# Substitutions in a minibinder against an HxlR-type protein

Our target was an HTH hxlR-type domain-containing protein from Bacteroidota.

Target sequence: MDVTVVDPQAASVAAAIQNILTVSKRGPRLCPVRDVLDRVGDKWSLLAILHLGSAEAVRFNELRKQIDGISQRMLTVTLRSLEADGLVTRTAYAEVPPRVEYRLTALGQSLLGAVIALGNWATAHAPAIAQARQAFAG

Starting binder: SREERRKKLINLLVDLYDDFMASDDDEEKEEPKKKMEELYAYAIKEGDEKLAKIVKAYLEQIEEDQ

Predicted starting complex, target first:
């Protein structure tokens, strides 16, 4: 039974990869996977999702301070993009001084799990990456 | 209702403020600033003192951030 010798885990990984790649080849209007992957390839979006996931709601200036190196313009553009994709919602309060808060939607919360998994991988393997990077430079 | 209208206008105000802050140069900033000023004038004309104070606070913010 040569067919039963196939590693089920390898076949499962191959099937998952092929499914993702097949869905991503669909036309622009039918390729939501590509749009989501564009977000996770953007560090500002990933960091915004992580910081928003650490609290129920975050004020704009607090989020800007938490994300090291982000400009006000880039955070505005980033949050606008996430809001357009339904991942973040904005609440503007009728107050003086101005108060605008951001939070993850239910959809954004489900994406947070994948972002956390990627972050955990990076944390666990940072020493190995640093070692490889040093060896390459040498 | 007036309260519903105010909520819509506050969201428009924040959109305009974001347009201002997302702009790369002074020319792009002029139109959203002008529209915010028009919104202030509208709030005064309608006697909506709460909306007027909020719009004024946002206009003051763009001066401080510049």
């Amino acid at each position: 039974m040569d067919v039963t010798v196939v590693d089920p885990q390898a076949a499962s990984v191959a099937a998952a990869i092929q499914n993702i790649l097949t869905v991503s080849k669909r036309g622009p209007r039918l390729c939501p996977v590509r749009d989501v992957l564009d977000r996770v390839g953007d560090k500002w979006s990933l960091l915004a999702i992580l910081h928003l996931g650490s609290a129920e709601a975050v004020r704009f200036n607090e989020l800007r301070k938490q994300i090291d190196g982000i400009s006000q313009r880039m955070l505005t553009v980033t949050l606008r993009s996430l809001e357009a994709d339904g991942l973040v919602t904005r609440t503007a309060y009728a107050e003086v001084p101005p108060r605008v808060e951001y939070r993850l939607t239910a959809l954004g919360q489900s994406l947070l799990g994948a972002v956390i998994a990627l972050g955990n991988w990076a944390t666990a393997h940072a020493p190995a990456i640093a070692q490889a990077r040093q060896a390459f430079a040498g | 209702s007036r309260e519903e209208r105010r909520k819509k206008l506050i969201n428009l105000l924040v959109d305009l403020y974001d347009d201002f802050m997302a702009s790369d140069d002074d020319e792009e900033k002029e139109e959203p600033k002008k529209k915010m000023e028009e919104l202030y004038a509208y709030a005064i004309k309608e006697g909506d003192e709460k909306l007027a104070k909020i719009v004024k606070a946002y206009l003051e913010q763009i001066e401080e951030d510049q």

All structures and binding changes here were computed from a model of the interface, and none was measured.

## A22E

The first mutant put glutamate in place of Ala22, which sat in the binder's first helix and grazed target Arg73, Thr76 and Val77. With A22E in place, predicted binding was far weaker than for the starting design. The mutant could not be placed reliably on the target. Perhaps a long, charged side chain did not fit here, even with an arginine nearby.

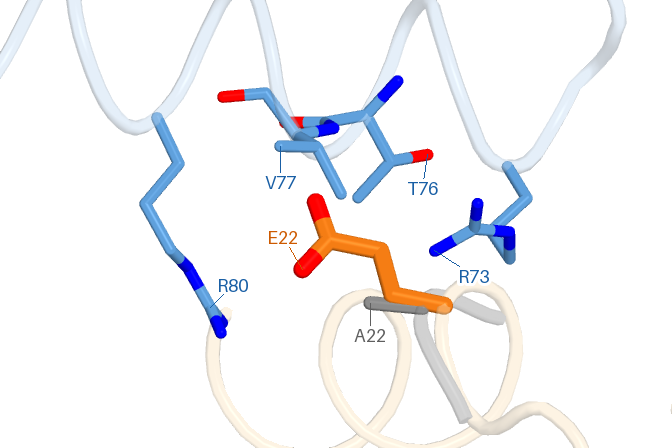
A22E overlaid on the earlier pose, with the old side chain gray, the new one orange, and target Arg73, Thr76, Val77 and Arg80 blue. Here and below, any dashes link polar atoms that lie close in one sampled model; the description keeps to bonds found in a majority of the models.

## D19N

Binder Asp19, which formed a salt bridge from the first helix to target Arg80, became asparagine. In this mutant, the modelled interaction was weakened. Asn19 hydrogen-bonded to Arg80, while binder Asp15 lost its backbone hydrogen bond to that arginine. Asparagine is close to aspartate in shape but neutral, so the charge probably mattered.

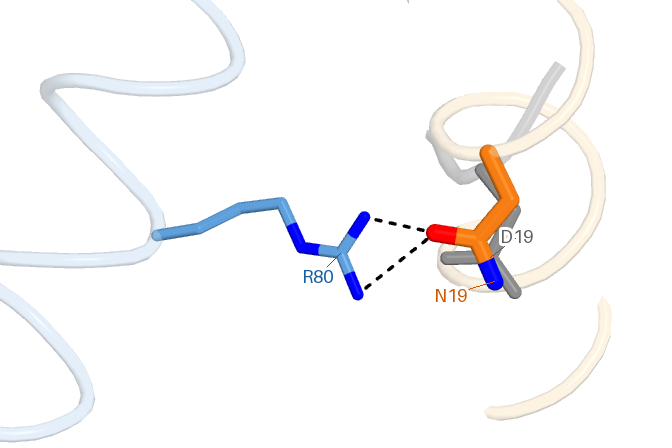
D19N beside target Arg80.

## I10F

Earlier in that helix, phenylalanine replaced Ile10, which rested against target Ala92 and Ala94. The prediction was that this binder would bind worse. The ring kept both contacts and added target Tyr93, but binder Asn11 and Asp15 lost hydrogen bonds and the surrounding packing shifted. Its bulk may have nudged the helix out of position.

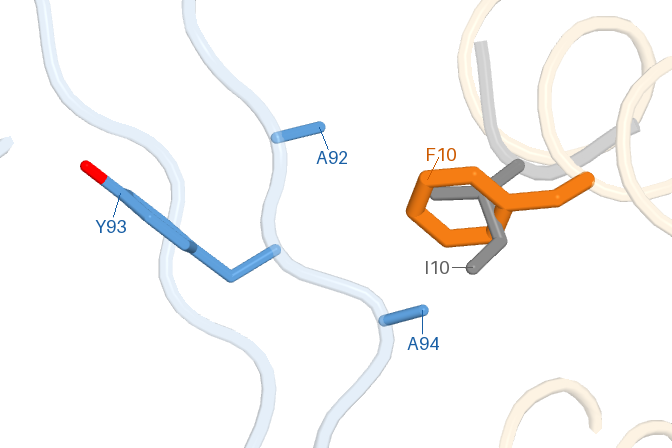
I10F with target Ala92, Tyr93 and Ala94.

## Y58H

Over in the binder's third helix, Tyr58 lay against target Pro98. Substituting histidine, a smaller ring, greatly weakened predicted binding. No dependable bound structure emerged, so we can only infer that the more polar ring was a poor partner for the proline.

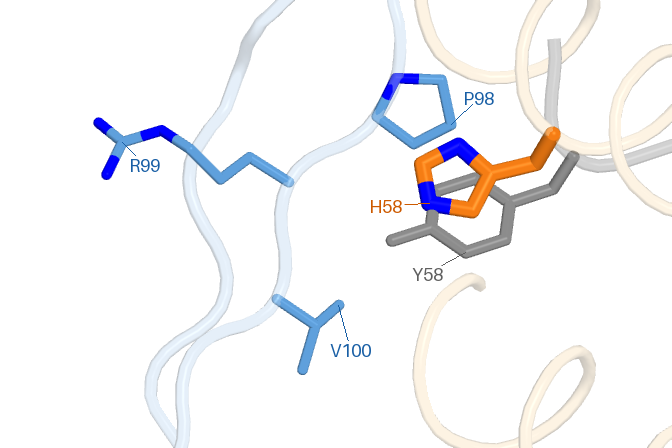
Y58H near target Pro98, Arg99 and Val100.

## Y58D

The same tyrosine against target Pro98 was then changed to aspartate. With Y58D in place, computed binding was weaker than for the current lead, still the starting design. Asp58 kept touching Pro98, but nearby packing rearranged, and binder Ile10 and Lys50 lost contact with target Ala92 and Ala94, respectively. Losing the broad aromatic face was a likely cost, though the contacts did not explain why histidine fared worse.

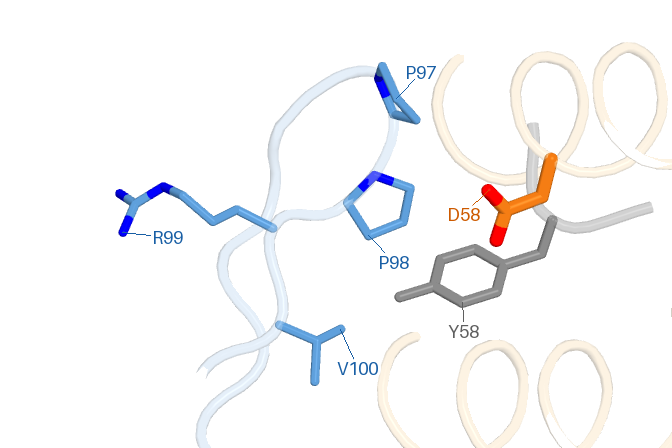
Y58D with target Pro97, Pro98, Arg99 and Val100.

## D15H

Back in the first helix, histidine replaced Asp15, which had a salt bridge with target Arg90 and a backbone hydrogen bond to target Arg80. In this mutant, the predicted interaction was severely weakened, and its position on the target was uncertain. Removing a negative charge from between two arginines was a plausible cause.

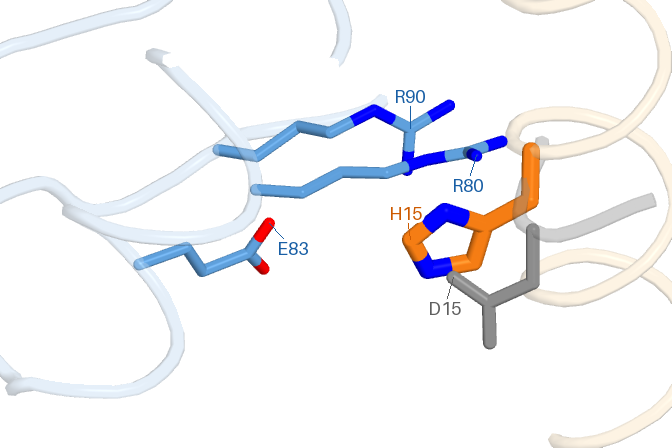
D15H among target Arg80, Glu83 and Arg90.

## Y17S

Tyr17, also in the binder's first helix, only brushed target Gln72 and was changed to serine. The resulting binder was expected to bind better, and it became the current lead. Ser17 made no lasting contact with the target, leaving the gain unexplained. Shedding a bulky, little-used ring may have let its neighbours settle.

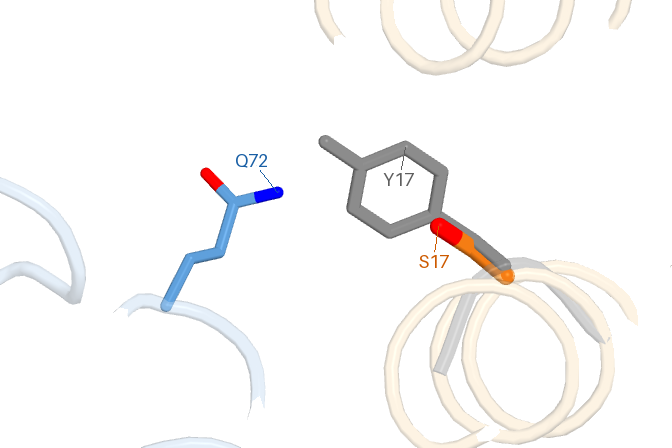
Y17S near target Gln72.

## M21I

With Ser17 carried forward, isoleucine replaced Met21, one helical turn away, which leaned on target Gln72 and Thr76. This exchange of hydrophobic residues strengthened predicted binding, and the current lead now carried both substitutions. Ile21 kept those contacts and also touched target Arg73. A branched, less flexible side chain probably fitted this target helix more snugly.

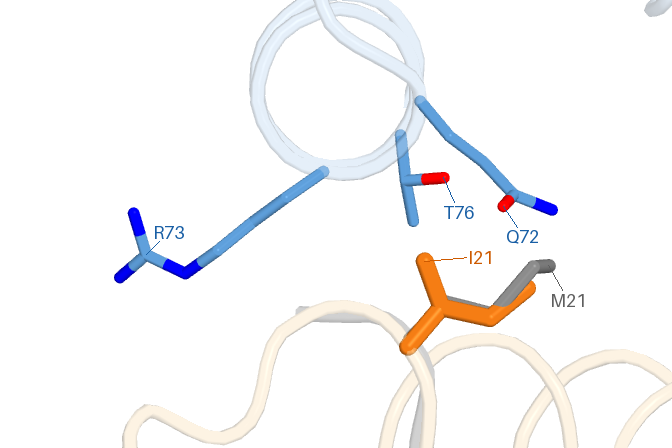
M21I with target Gln72, Arg73 and Thr76.

## I10V

Binder Ile10, still against target Ala92 and Ala94, was shortened to valine. With I10V in place, predicted binding was about the same as for the current lead, which kept its isoleucine. Val10 touched only Ala94, while binder Ile54 picked up target Glu95 and binder Lys50 let go of Ala94. The site apparently tolerated a slightly smaller hydrophobic residue.

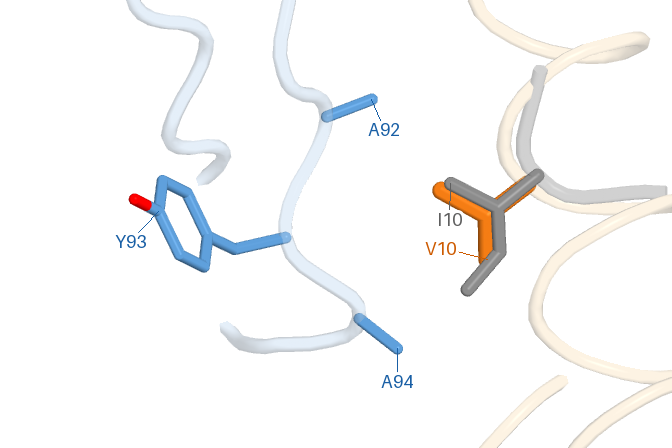
I10V beside target Ala92, Tyr93 and Ala94.

## V14L

A turn further along, Val14 nestled against Arg90 and Val100 on the target's strands and was changed to leucine. In this mutant, the computed interaction was greatly weakened. Leu14 added target Ala92 to those contacts, but binder Asn11 and Asp15 lost hydrogen bonds, and binder Ala57 came away from target Val96. The larger side chain may have wedged the surfaces apart.

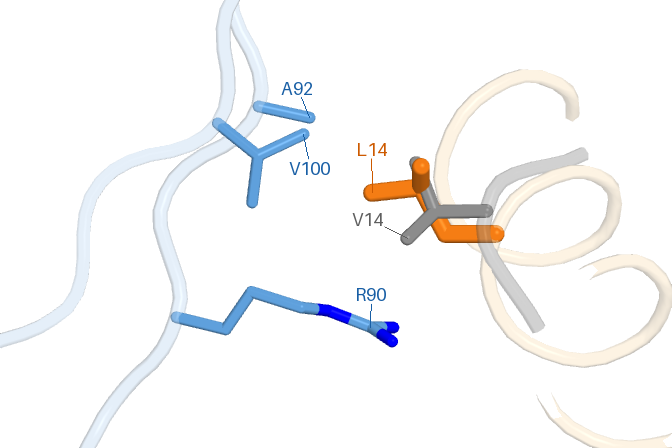
V14L with target Arg90, Ala92 and Val100.

## N11Q

Glutamine replaced Asn11, a first-helix residue that held target Arg90 through both side-chain and backbone hydrogen bonds. This binder was predicted to bind far worse. Gln11 still hydrogen-bonded to Arg90, but the backbone bond was gone. The extra methylene probably upset a precise geometry, although the contacts changed little for so large a loss.

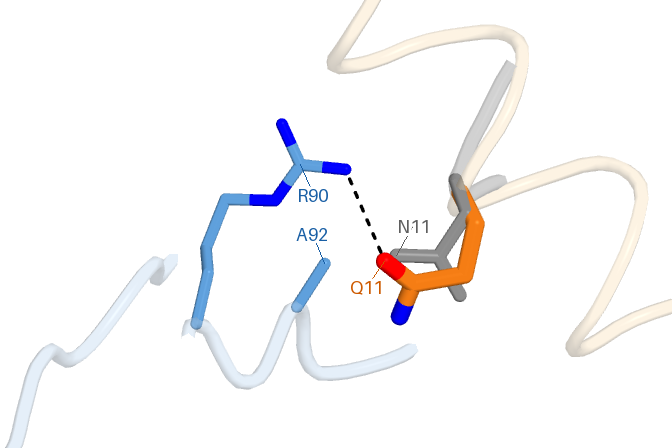
N11Q beside target Arg90 and Ala92.

## N11S

The same asparagine, hydrogen-bonded to target Arg90, next became serine. This shorter polar residue weakened modelled binding. Ser11 retained both kinds of hydrogen bond, so the contacts offered no explanation. A hydroxyl may simply have met the arginine less well than the amide did.

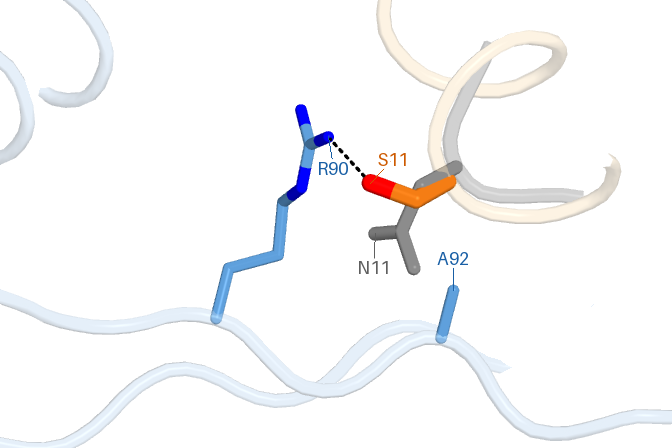
N11S with target Arg90 and Ala92.

## Q61F

In the binder's third helix, phenylalanine replaced Gln61, which had only skimmed target Pro98. With Q61F in place, predicted binding was weaker than for the current lead. Phe61 settled against target Gln72 and, among other shifts, binder Asp65 lost its hydrogen bond to that glutamine. The ring may have displaced a more useful polar contact.

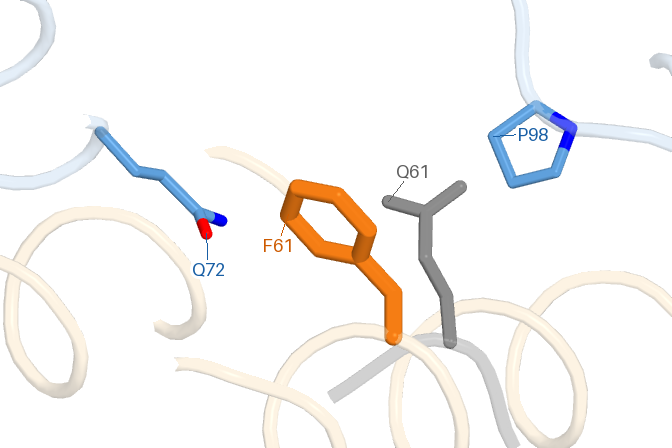
Q61F with target Gln72 and Pro98.

## V14D

Binder Val14, tucked against target Arg90 and Val100, was changed to aspartate. In this mutant, the predicted interaction was drastically weakened, and no trustworthy arrangement of the complex was found. Burying a charge probably cost more than the nearby arginine could repay. Together with leucine, this suggested a site sensitive to both size and polarity.

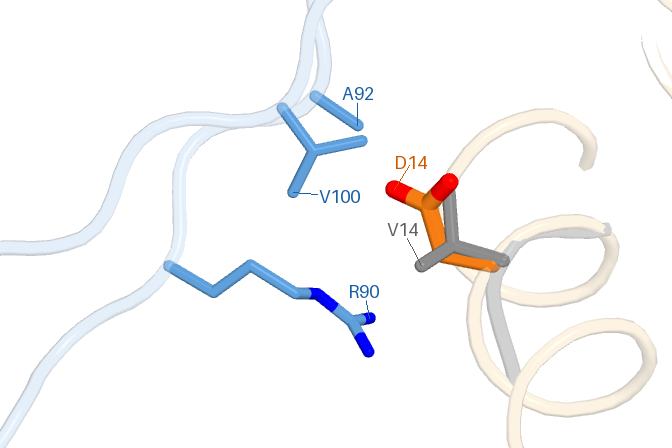
V14D overlaid on the earlier pose, with target Arg90, Ala92 and Val100.

## D19G

Glycine replaced binder Asp19, the salt-bridge partner of target Arg80. The mutant was expected to bind worse. Gly19 scarcely reached Arg80, and although binder Asp18 now touched that arginine, binder Asp15 lost its backbone bond to it. As with asparagine, the missing charge was the likely cause, and glycine may also have loosened the helix.

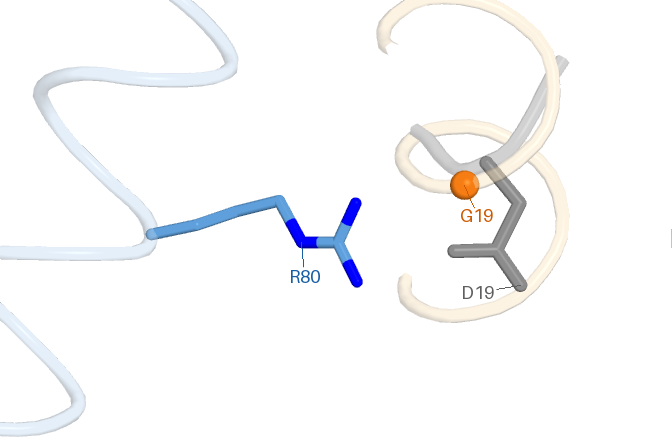
D19G near target Arg80.

## N11I

Binder Asn11, with its hydrogen bonds to target Arg90, was changed to isoleucine. This nonpolar substitution weakened computed binding. Ile11 made only glancing contact with Arg90, and binder Asp15 lost its backbone bond to target Arg80. Taken with glutamine and serine, this suggested that asparagine's length and polarity both counted.

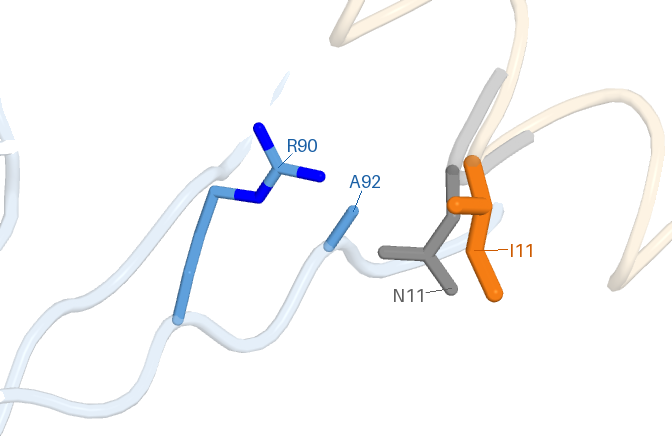
N11I near target Arg90 and Ala92.

## Y58W

Tryptophan replaced binder Tyr58, the ring resting on target Pro98. With Y58W in place, modelled binding was weaker than for the current lead. Trp58 kept Pro98 and reached target Val100, but binder Asp15 lost its backbone bond to target Arg80. Since smaller residues had also fared worse, tyrosine seemed a good match in size and shape.

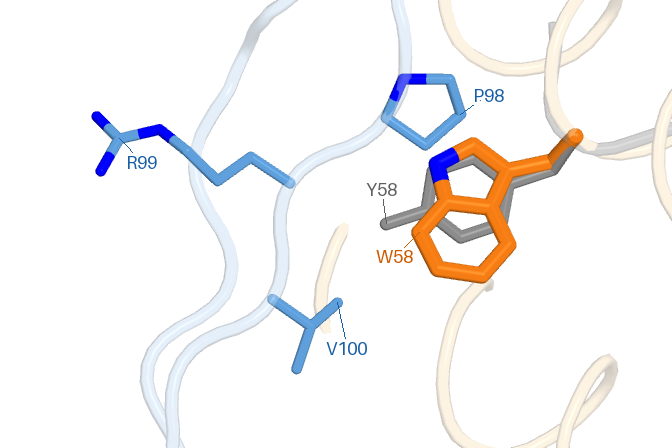
Y58W with target Pro98, Arg99 and Val100.

## D18S

Asp18, in the binder's first helix, touched target Thr76 and formed a salt bridge with target Arg90. Changed to serine, it gave a binder predicted to bind worse. Ser18 traded those contacts for a backbone hydrogen bond to target Arg80, and binder Asn11 and Asp15 lost hydrogen bonds. The carboxylate may have helped hold Arg90 in place for its other partners.

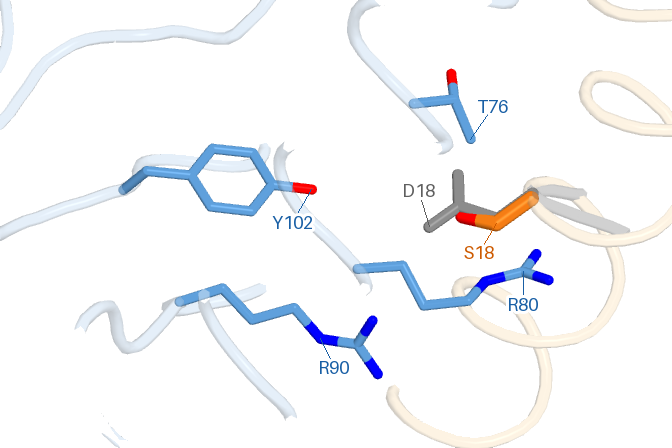
D18S among target Thr76, Arg80, Arg90 and Tyr102.

## The final design and what this target wants

The best design carried Y17S and M21I. Its interface was modelled with confidence, and its predicted binding was far stronger than at the start.

Final binder: SREERRKKLINLLVDLSDDFIASDDDEEKEEPKKKMEELYAYAIKEGDEKLAKIVKAYLEQIEEDQ

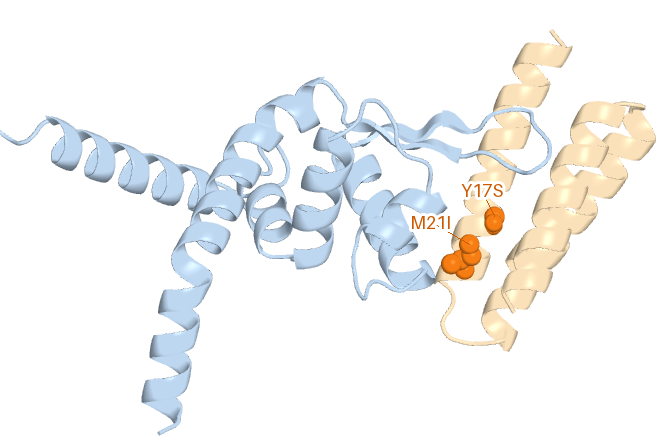
The final complex, with the target pale blue, the binder pale orange, and the Y17S and M21I side chains as orange spheres.

The predictions favored a first helix that met the target's arginines with acidic and polar side chains. Binder Asp15, Asp18 and Asn11 gathered around target Arg90, and binder Asp19 paired with target Arg80. Binder Asp24 bridged to target Arg73 and binder Asp65 hydrogen-bonded to target Gln72, though neither was varied.

Around that network, the predictions favored compact binder residues: isoleucine or valine at 10, valine at 14, serine over tyrosine at 17, isoleucine over methionine at 21, and alanine over glutamate at 22. From the binder's third helix, Lys50, Ile54, Ala57 and Tyr58 covered the target loop from Ala94 to Pro98, with tyrosine preferred to every alternative tried at 58.

The predictions argued against removing the acids at binder positions 15, 18 and 19, replacing Asn11, putting a negative charge at 14 or 22, or adding bulk at 10, 14, 58 or 61. Those bulkier residues each touched more of the target, yet each came with lost hydrogen bonds elsewhere and weaker predicted binding.